User: The target is gamma-glutamylcyclotransferase from Neoptera.

Target sequence: MVHHFSCLSRWSFALICANVALHHVYAGGILESQVMKDTMSGKFLYFAYGSNLLAQRILINNPSAVRAGTAKLNDYRLDFVGHSKLWNGAPSTIVPLPGKHVWGALWMLDDADKENLDRQEGVHTNTYFPLEVQVTSNDGKVMTARTYRQTAEIEELVDLSKLPNERCPSATYLNTILKGAKESSLPDEYQELLRAIRHNGYVVTGEIAERLNLEM

Starting nanobody, numbered sequentially along its chain: AVQLQASGGGFVQPGGSLRLSCAASGFLGNVLFMGWFRQAPGKEREFVSAIRWRGSNTYYADSVKGRFTISRDNSKNTVYLQMNSLRAEDTATYYCAAFVTNPDRGGQLTYYWGQGTQVTVSS

Co-folded model of the target and the binder:
Amino acid sequence: MVHHFSCLSRWSFALICANVALHHVYAGGILESQVMKDTMSGKFLYFAYGSNLLAQRILINNPSAVRAGTAKLNDYRLDFVGHSKLWNGAPSTIVPLPGKHVWGALWMLDDADKENLDRQEGVHTNTYFPLEVQVTSNDGKVMTARTYRQTAEIEELVDLSKLPNERCPSATYLNTILKGAKESSLPDEYQELLRAIRHNGYVVTGEIAERLNLEM
Amino acid sequence: AVQLQASGGGFVQPGGSLRLSCAASGFLGNVLFMGWFRQAPGKEREFVSAIRWRGSNTYYADSVKGRFTISRDNSKNTVYLQMNSLRAEDTATYYCAAFVTNPDRGGQLTYYWGQGTQVTVSS
Repeated sequence: MVHHFSCLSRWSFALICANVALHHVYAGGILESQVMKDTMSGKFLYFAYGSNLLAQRILINNPSAVRAGTAKLNDYRLDFVGHSKLWNGAPSTIVPLPGKHVWGALWMLDDADKENLDRQEGVHTNTYFPLEVQVTSNDGKVMTARTYRQTAEIEELVDLSKLPNERCPSATYLNTILKGAKESSLPDEYQELLRAIRHNGYVVTGEIAERLNLEM
Repeated sequence: AVQLQASGGGFVQPGGSLRLSCAASGFLGNVLFMGWFRQAPGKEREFVSAIRWRGSNTYYADSVKGRFTISRDNSKNTVYLQMNSLRAEDTATYYCAAFVTNPDRGGQLTYYWGQGTQVTVSS
């Protein structure tokens, strides 16, 4: 018995949508929206802007995750605050800022994994809180995705190339973000902005570094 | 909910000035920013400027920096956009907006929009 895998491959998903979308276009545009609802049954989109940009990272804790594209979140900016024991540096967040944006990866996850994702994001310890956001793909499609924002307040927004020491990500955390940004095909100019982020120079070793296959 | 009423648009020659006003009413406790967007025919709505509702920080699109100034009068719950050195490409419908948190949705941001006011810059 062949199980229907919970993740439709990128090509299988596109093929299914193309066939149904052609039929629905002839019958009217509303049916394209219905096809997306049926495909999303039991699943949700997750917008990742930090270490979960990298498939190797997200799959450690979310093995059902399937890449679902790249998108932009308007009127937020990427920032860093707090301290992660895992990364020995400030983890990422997003903060409201009109006219700025954050690029990220979209992942399709099973609804059954939502509680596990929330726990990994520290929702139960009030470190991050979940929210639903509208994100725009490169082809202009607007989608609703779950994402996470730190509960910590950032009182002063500074140039990320000049972060104070206590708000710097570790070198390893930033490198994980950079690898994920390249893998996710984020725009080149956004990747240049990420490269300019000040880091604290700390290189994480041990199990997480081995699992991520990160070079020192 | 937040209600916004924008005014002050009009016709002006290139190089001229206009001052837009946006009066806010309703529940303002969750407002993070007030600001301005604009939309020219056939184009998408674009950000112009914003000011923190509690605080003094201001933000500008690159296309208007140095020419436009946003300000706030707390006694009137009103935001102003002083537009100087106007150019033909500034011609648009200008919309006042409030960026508001939504506590029922985990702090998700939403926008409240005013009705637009037309600015036409024409030689």

All structures and binding effects discussed here are computed predictions, and none is a laboratory measurement.

What happens when the binder takes the swaps F33W and G106M?

Model: Predicted affinity falls sharply. In the parent sequence, F33 in CDR1 rests against target P96, L97 and P98, while G106 in CDR3 only grazes target F129, P130 and L131. The mutant cannot be placed reliably on the target. Both swaps add bulk, so crowding is a possible cause.

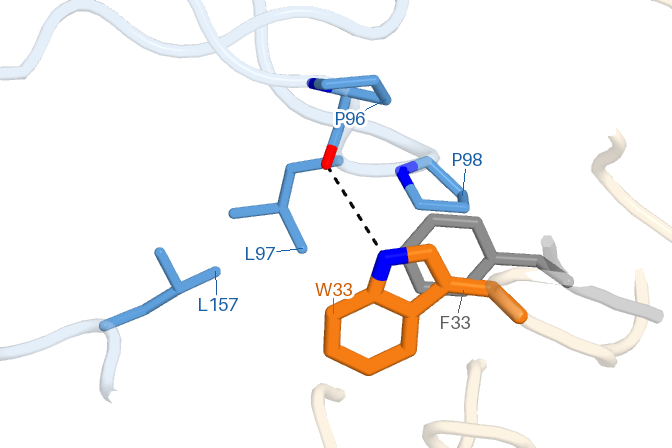
F33W beside target P96, L97 and P98, with the old side chain gray, the new one orange and target residues blue. In every panel, a dashed line is a polar contact in that particular model; the text goes by what most predictions agree on, which may be fewer bonds.

User: What about Y59A, F99V and L109I?

Model: This mutant comes out far behind in the prediction. In the parent sequence, Y59 touches target L97, F99 meets target D75 and P98, and L109 lies against target Y76 and P96. No dependable binding arrangement remains. Removing two aromatic rings may leave too little surface in contact, though the swaps cannot be judged separately.

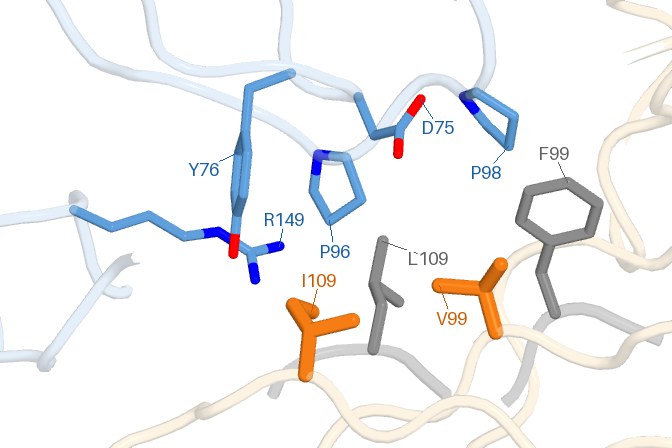
L109I and F99V near target D75, Y76, P96 and P98.

User: And L109I paired with N102L?

Model: Predicted affinity rises, and this becomes the parent sequence. Binder I109 keeps leucine's contacts with target Y76 and P96, while position 102 has no lasting contact before or after. Elsewhere, binder Y59 gains target L157 and binder F99 gains target L97. Isoleucine branches closer to the backbone and may fit this nonpolar patch better, but N102L could also act through the loop's shape.

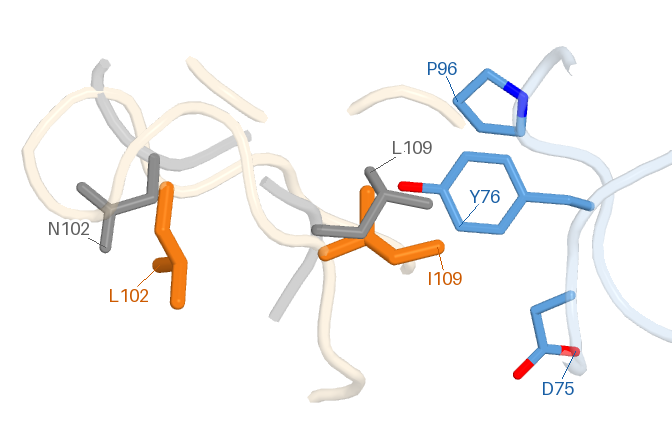
L109I and N102L, shown with target D75, Y76 and P96.

User: How do F33L, R52P and Y111Q fare?

Model: They come out far behind in the prediction, without a trustworthy pose. Before the swaps, binder F33 covers target L97 and P98, binder R52 brushes target L157, and binder Y111 both leans on target D75 and hydrogen-bonds to it. Leucine and glutamine lack the broad ring faces they replace, and proline might distort CDR2.

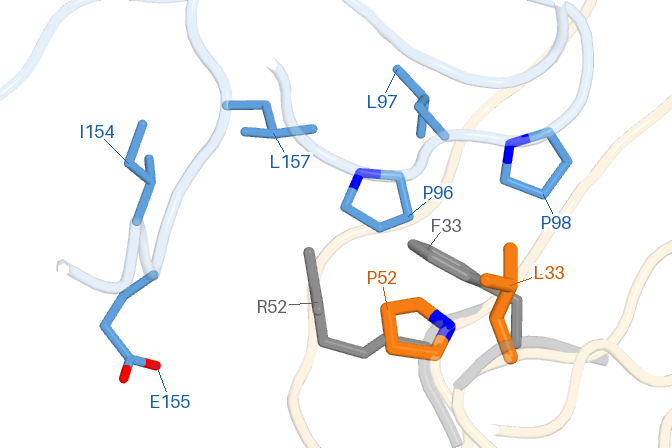
F33L and R52P laid onto the parent's pose, near target L97, P98 and L157.

User: What do A50S, N57Y and Y59E do?

Model: Predicted affinity is about level, so the parent sequence stays. Binder S50 touches target P98, as alanine does. Binder position 59 gives up target L97 and L157, and its glutamate forms a salt bridge with target K100. Binder position 57, which only skims target E155 as asparagine, takes over L97 and L157 as tyrosine. Binder R52 also gains a hydrogen bond to the backbone of target E155. The new tyrosine may compensate for the lost one.

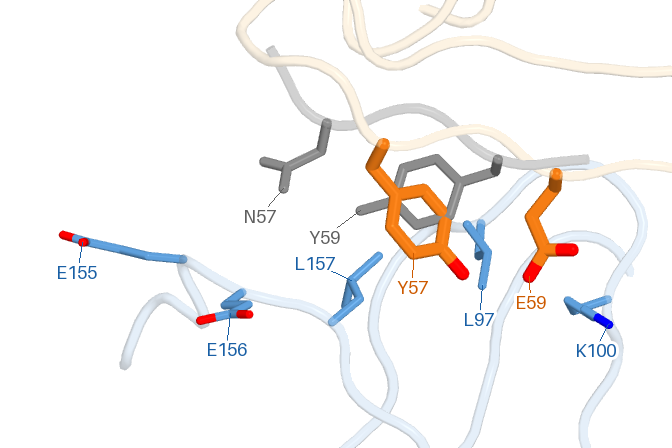
Y59E and N57Y among target L97, K100, E155 and L157.

User: What follows from F33M with Y111R?

Model: The pair comes out behind in the prediction. Binder M33 still touches target L97 and P98, and R111 trades tyrosine's hydrogen bond and packing for a salt bridge with target D75. However, the binder shifts. Its R52 now meets target L157 and hydrogen-bonds to the backbone of target I154 and E155, while its F47 loses target P98 and G99, and its A50 loses P98. The new polar links may not repay that lost framework packing.

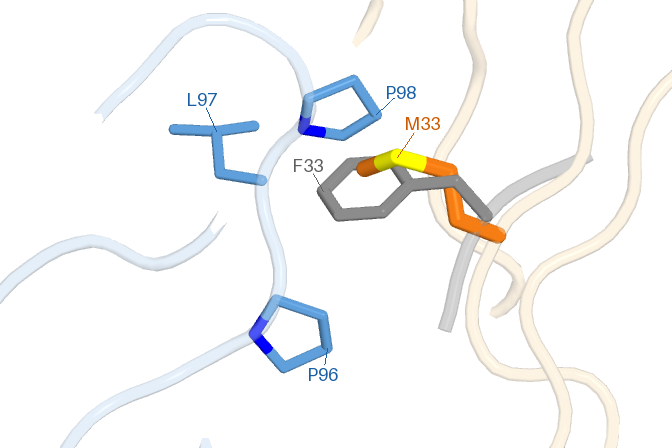
F33M with target P96, L97 and P98, the old binder laid onto the new pose.

User: Suppose the swaps are L32H, F99Y and G106N.

Model: There is a large fall in predicted affinity. In the parent sequence, L32 sits against target P96, F99 spans target D75 and P96 through P98, and G106 lightly touches target P130 and L131. The mutant's placement is uncertain. Putting polar groups at binder positions 32 and 99 may suit the nonpolar proline and leucine surface poorly.

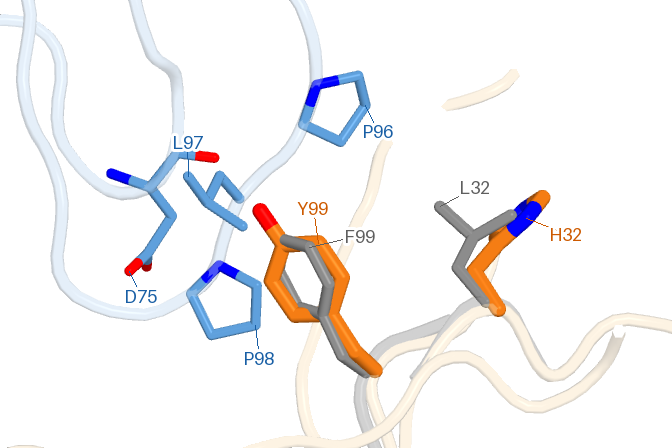
F99Y and L32H overlaid on the parent's pose, beside target D75, P96, L97 and P98.

User: How about L32F, R52I and N57H?

Model: The prediction puts this mutant far behind, with no reliable complex. Binder R52 and N57 originally just brush target L157 and E155, respectively, whereas binder L32 lies against target P96. Phenylalanine might fit poorly there, but the old contacts do not reveal which swap matters.

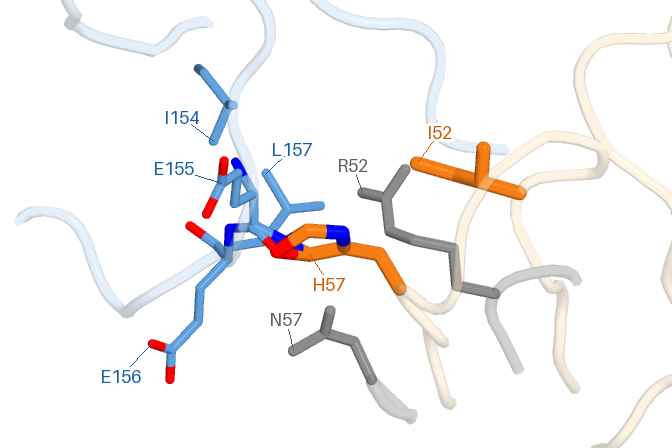
N57H and R52I alongside target I154, E155, E156 and L157.

User: And R52W with F99N?

Model: Predicted affinity falls steeply, and no convincing pose emerges. Binder F99 covers target D75, P96, L97 and P98, a mostly nonpolar surface that a small, polar asparagine probably serves poorly. Tryptophan also puts a rigid ring where binder R52 only grazes target L157, so either swap could contribute.

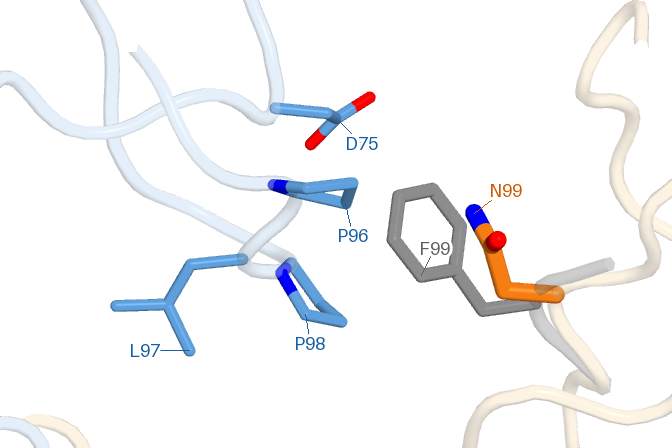
F99N laid onto the parent's pose, with target D75, P96, L97 and P98.

User: What is the result of F33N, Y59F and I109Y?

Model: This mutant comes out far behind in the prediction. The parent sequence sets F33 against target L97 and P98, Y59 against target L97 and L157, and I109 against target Y76 and P96. The new contacts cannot be assigned with confidence. Asparagine may leave a gap and tyrosine may crowd its site, while the effect of losing the Y59 hydroxyl is unknown.

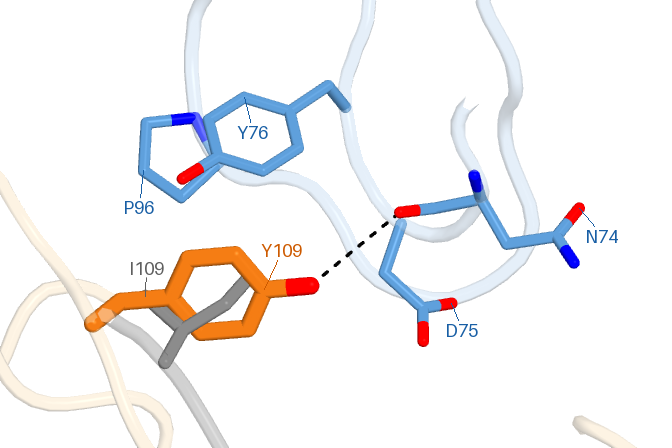
I109Y next to target N74, D75, Y76 and P96.

User: What if those positions take F33V, Y59L and I109K?

Model: Again predicted affinity falls a long way, and the binder has no well-defined position. Smaller side chains replace both rings that meet target L97, and a charge replaces the hydrocarbon against target Y76 and P96. Poorer nonpolar packing is a plausible explanation.

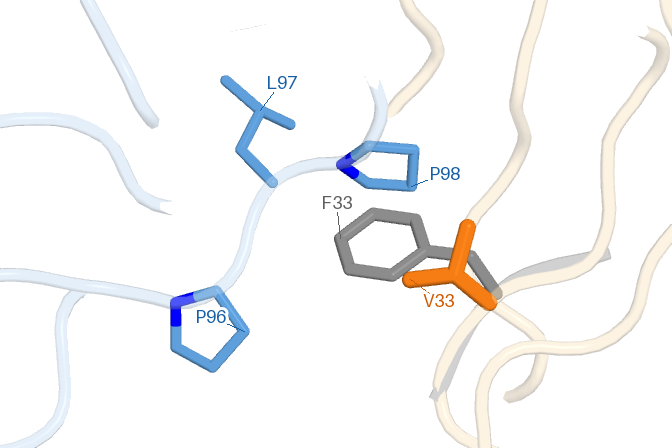
F33V superimposed on the parent's pose, near target P96, L97 and P98.

User: How does the mutant with N57S, T101L and P103L compare?

Model: It comes out behind in the prediction. Binder position 57 exchanges a faint touch on target E155 for one on E156, and binder positions 101 and 103 make no persistent contact either way. The contacts do not explain the fall, although removing proline could loosen CDR3.

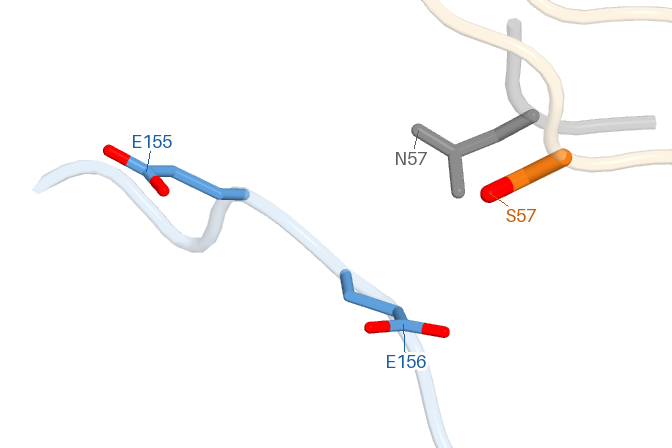
N57S beside target E155 and E156.

User: What about F99L, V100A and T110S?

Model: This mutant comes out ahead in the prediction and becomes the parent sequence. Binder L99 keeps only target P98, whereas phenylalanine also reaches D75, P96 and L97. Binder positions 100 and 110 have no consistent target contact in either form. Leucine may let its neighbors settle more comfortably while keeping the site nonpolar, but the gain belongs to the swaps as a group.

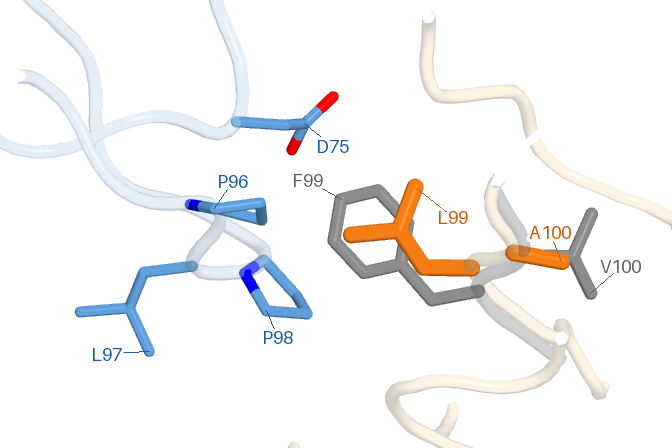
F99L and V100A, shown with target D75, P96, L97 and P98.

User: And N57S, A100V and L102N?

Model: Predicted affinity rises, making this the parent sequence. Binder positions 100 and 102 return to their starting residues, still without a stable target contact, and S57 loses asparagine's slight touch on target E156. The contacts offer no explanation. Since N57S also appears in a mutant that falls behind, it cannot simply be given the credit.

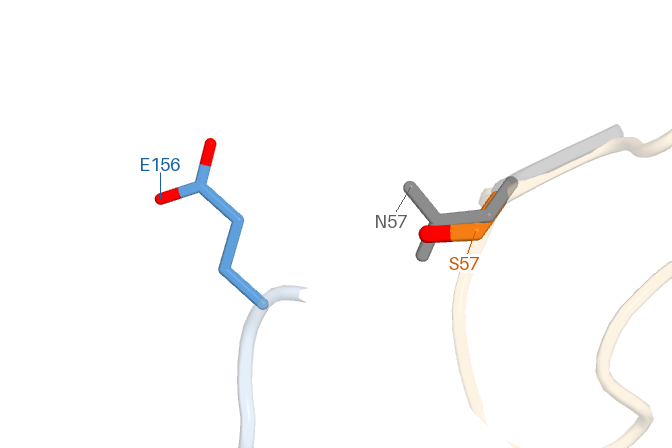
N57S near target E156.

User: What happens with L32K, F33W and I109L?

Model: Predicted affinity falls heavily. Binder K32 loses leucine's contact with target P96. Binder W33 keeps target L97 and P98, reaches L157, and replaces packing against P96 with a hydrogen bond to its backbone. Binder L109 meets target D75, Y76 and P96, just as isoleucine does. The pose moves, and binder R52 gains a hydrogen bond to the backbone of target I154. Reduced nonpolar cover of P96 may outweigh these additions.

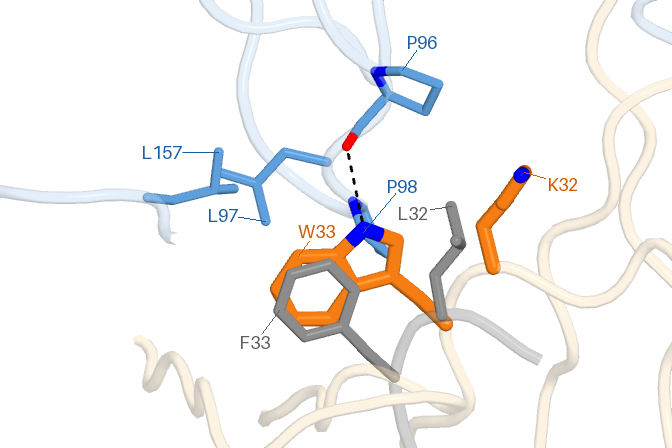
F33W and L32K around target P96, L97, P98 and L157.

User: How do L32E, G106K and Y111F turn out?

Model: They come out behind in the prediction. Binder E32 only skims target P96, where leucine sits snugly. Binder F111 still leans on target D75 but lacks the hydroxyl for the hydrogen bond. Binder K106 turns glycine's glancing touch into packing against target F129, and the backbone of binder G107 gains a hydrogen bond to target Y76. These gains apparently do not offset the losses.

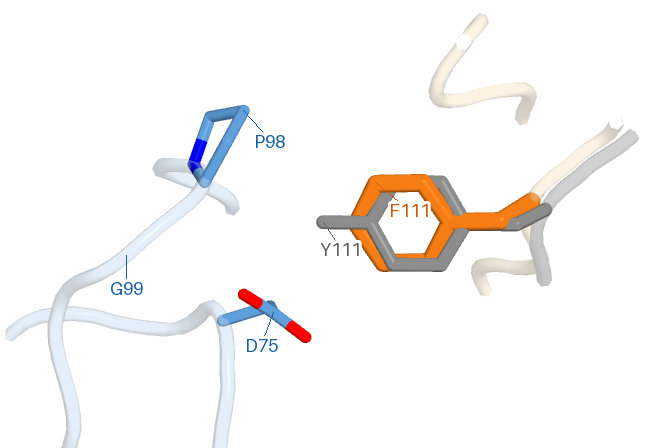
Y111F with target D75, P98 and G99.

User: Which design ranks highest overall?

Model: It is the current parent sequence, which carries N57S, F99L, L109I and T110S relative to the start. It comes out far ahead of the start in the prediction, with a confidently modelled interface.

Its sequence: AVQLQASGGGFVQPGGSLRLSCAASGFLGNVLFMGWFRQAPGKEREFVSAIRWRGSSTYYADSVKGRFTISRDNSKNTVYLQMNSLRAEDTATYYCAALVTNPDRGGQISYYWGQGTQVTVSS

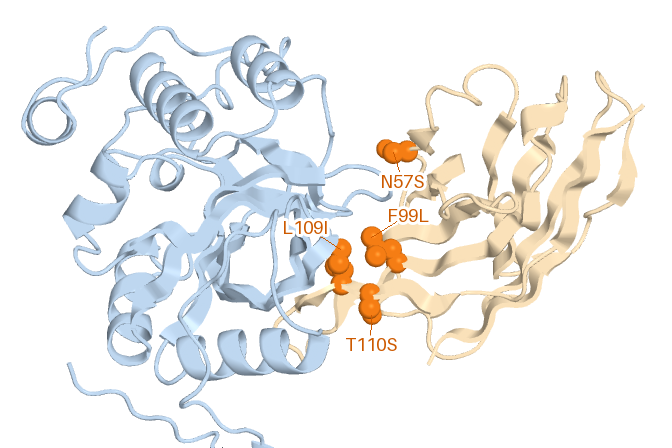
The whole final complex, with the target pale blue, the binder pale orange and side chains that differ from the start as orange spheres.

User: What does this target want from a binder?

Model: The predictions favor close nonpolar cover of target P96, L97 and P98. That means leucine at binder position 32, phenylalanine at 33, and framework F47 and a small residue at 50 beside P98. Medium aliphatic side chains appear to suit binder positions 99 and 109, with leucine against target P98 and isoleucine against target D75, Y76 and P96. Binder Y59 covers target L97 and L157, a role that tyrosine at 57 may also fill. Polar contacts complete the site, as binder Y111 hydrogen-bonds to target D75 and binder Q108 to the backbone of target E132.

The predictions disfavor binders that replace L32, F33 or Y111, or put polar or charged side chains at 99 or 109. Mutants that alter binder R52 or G106 also fall behind. Because the swaps come in groups, these preferences are inferences, but an added salt bridge or hydrogen bond does not rescue predicted affinity when packing around target P96 or P98 is lost.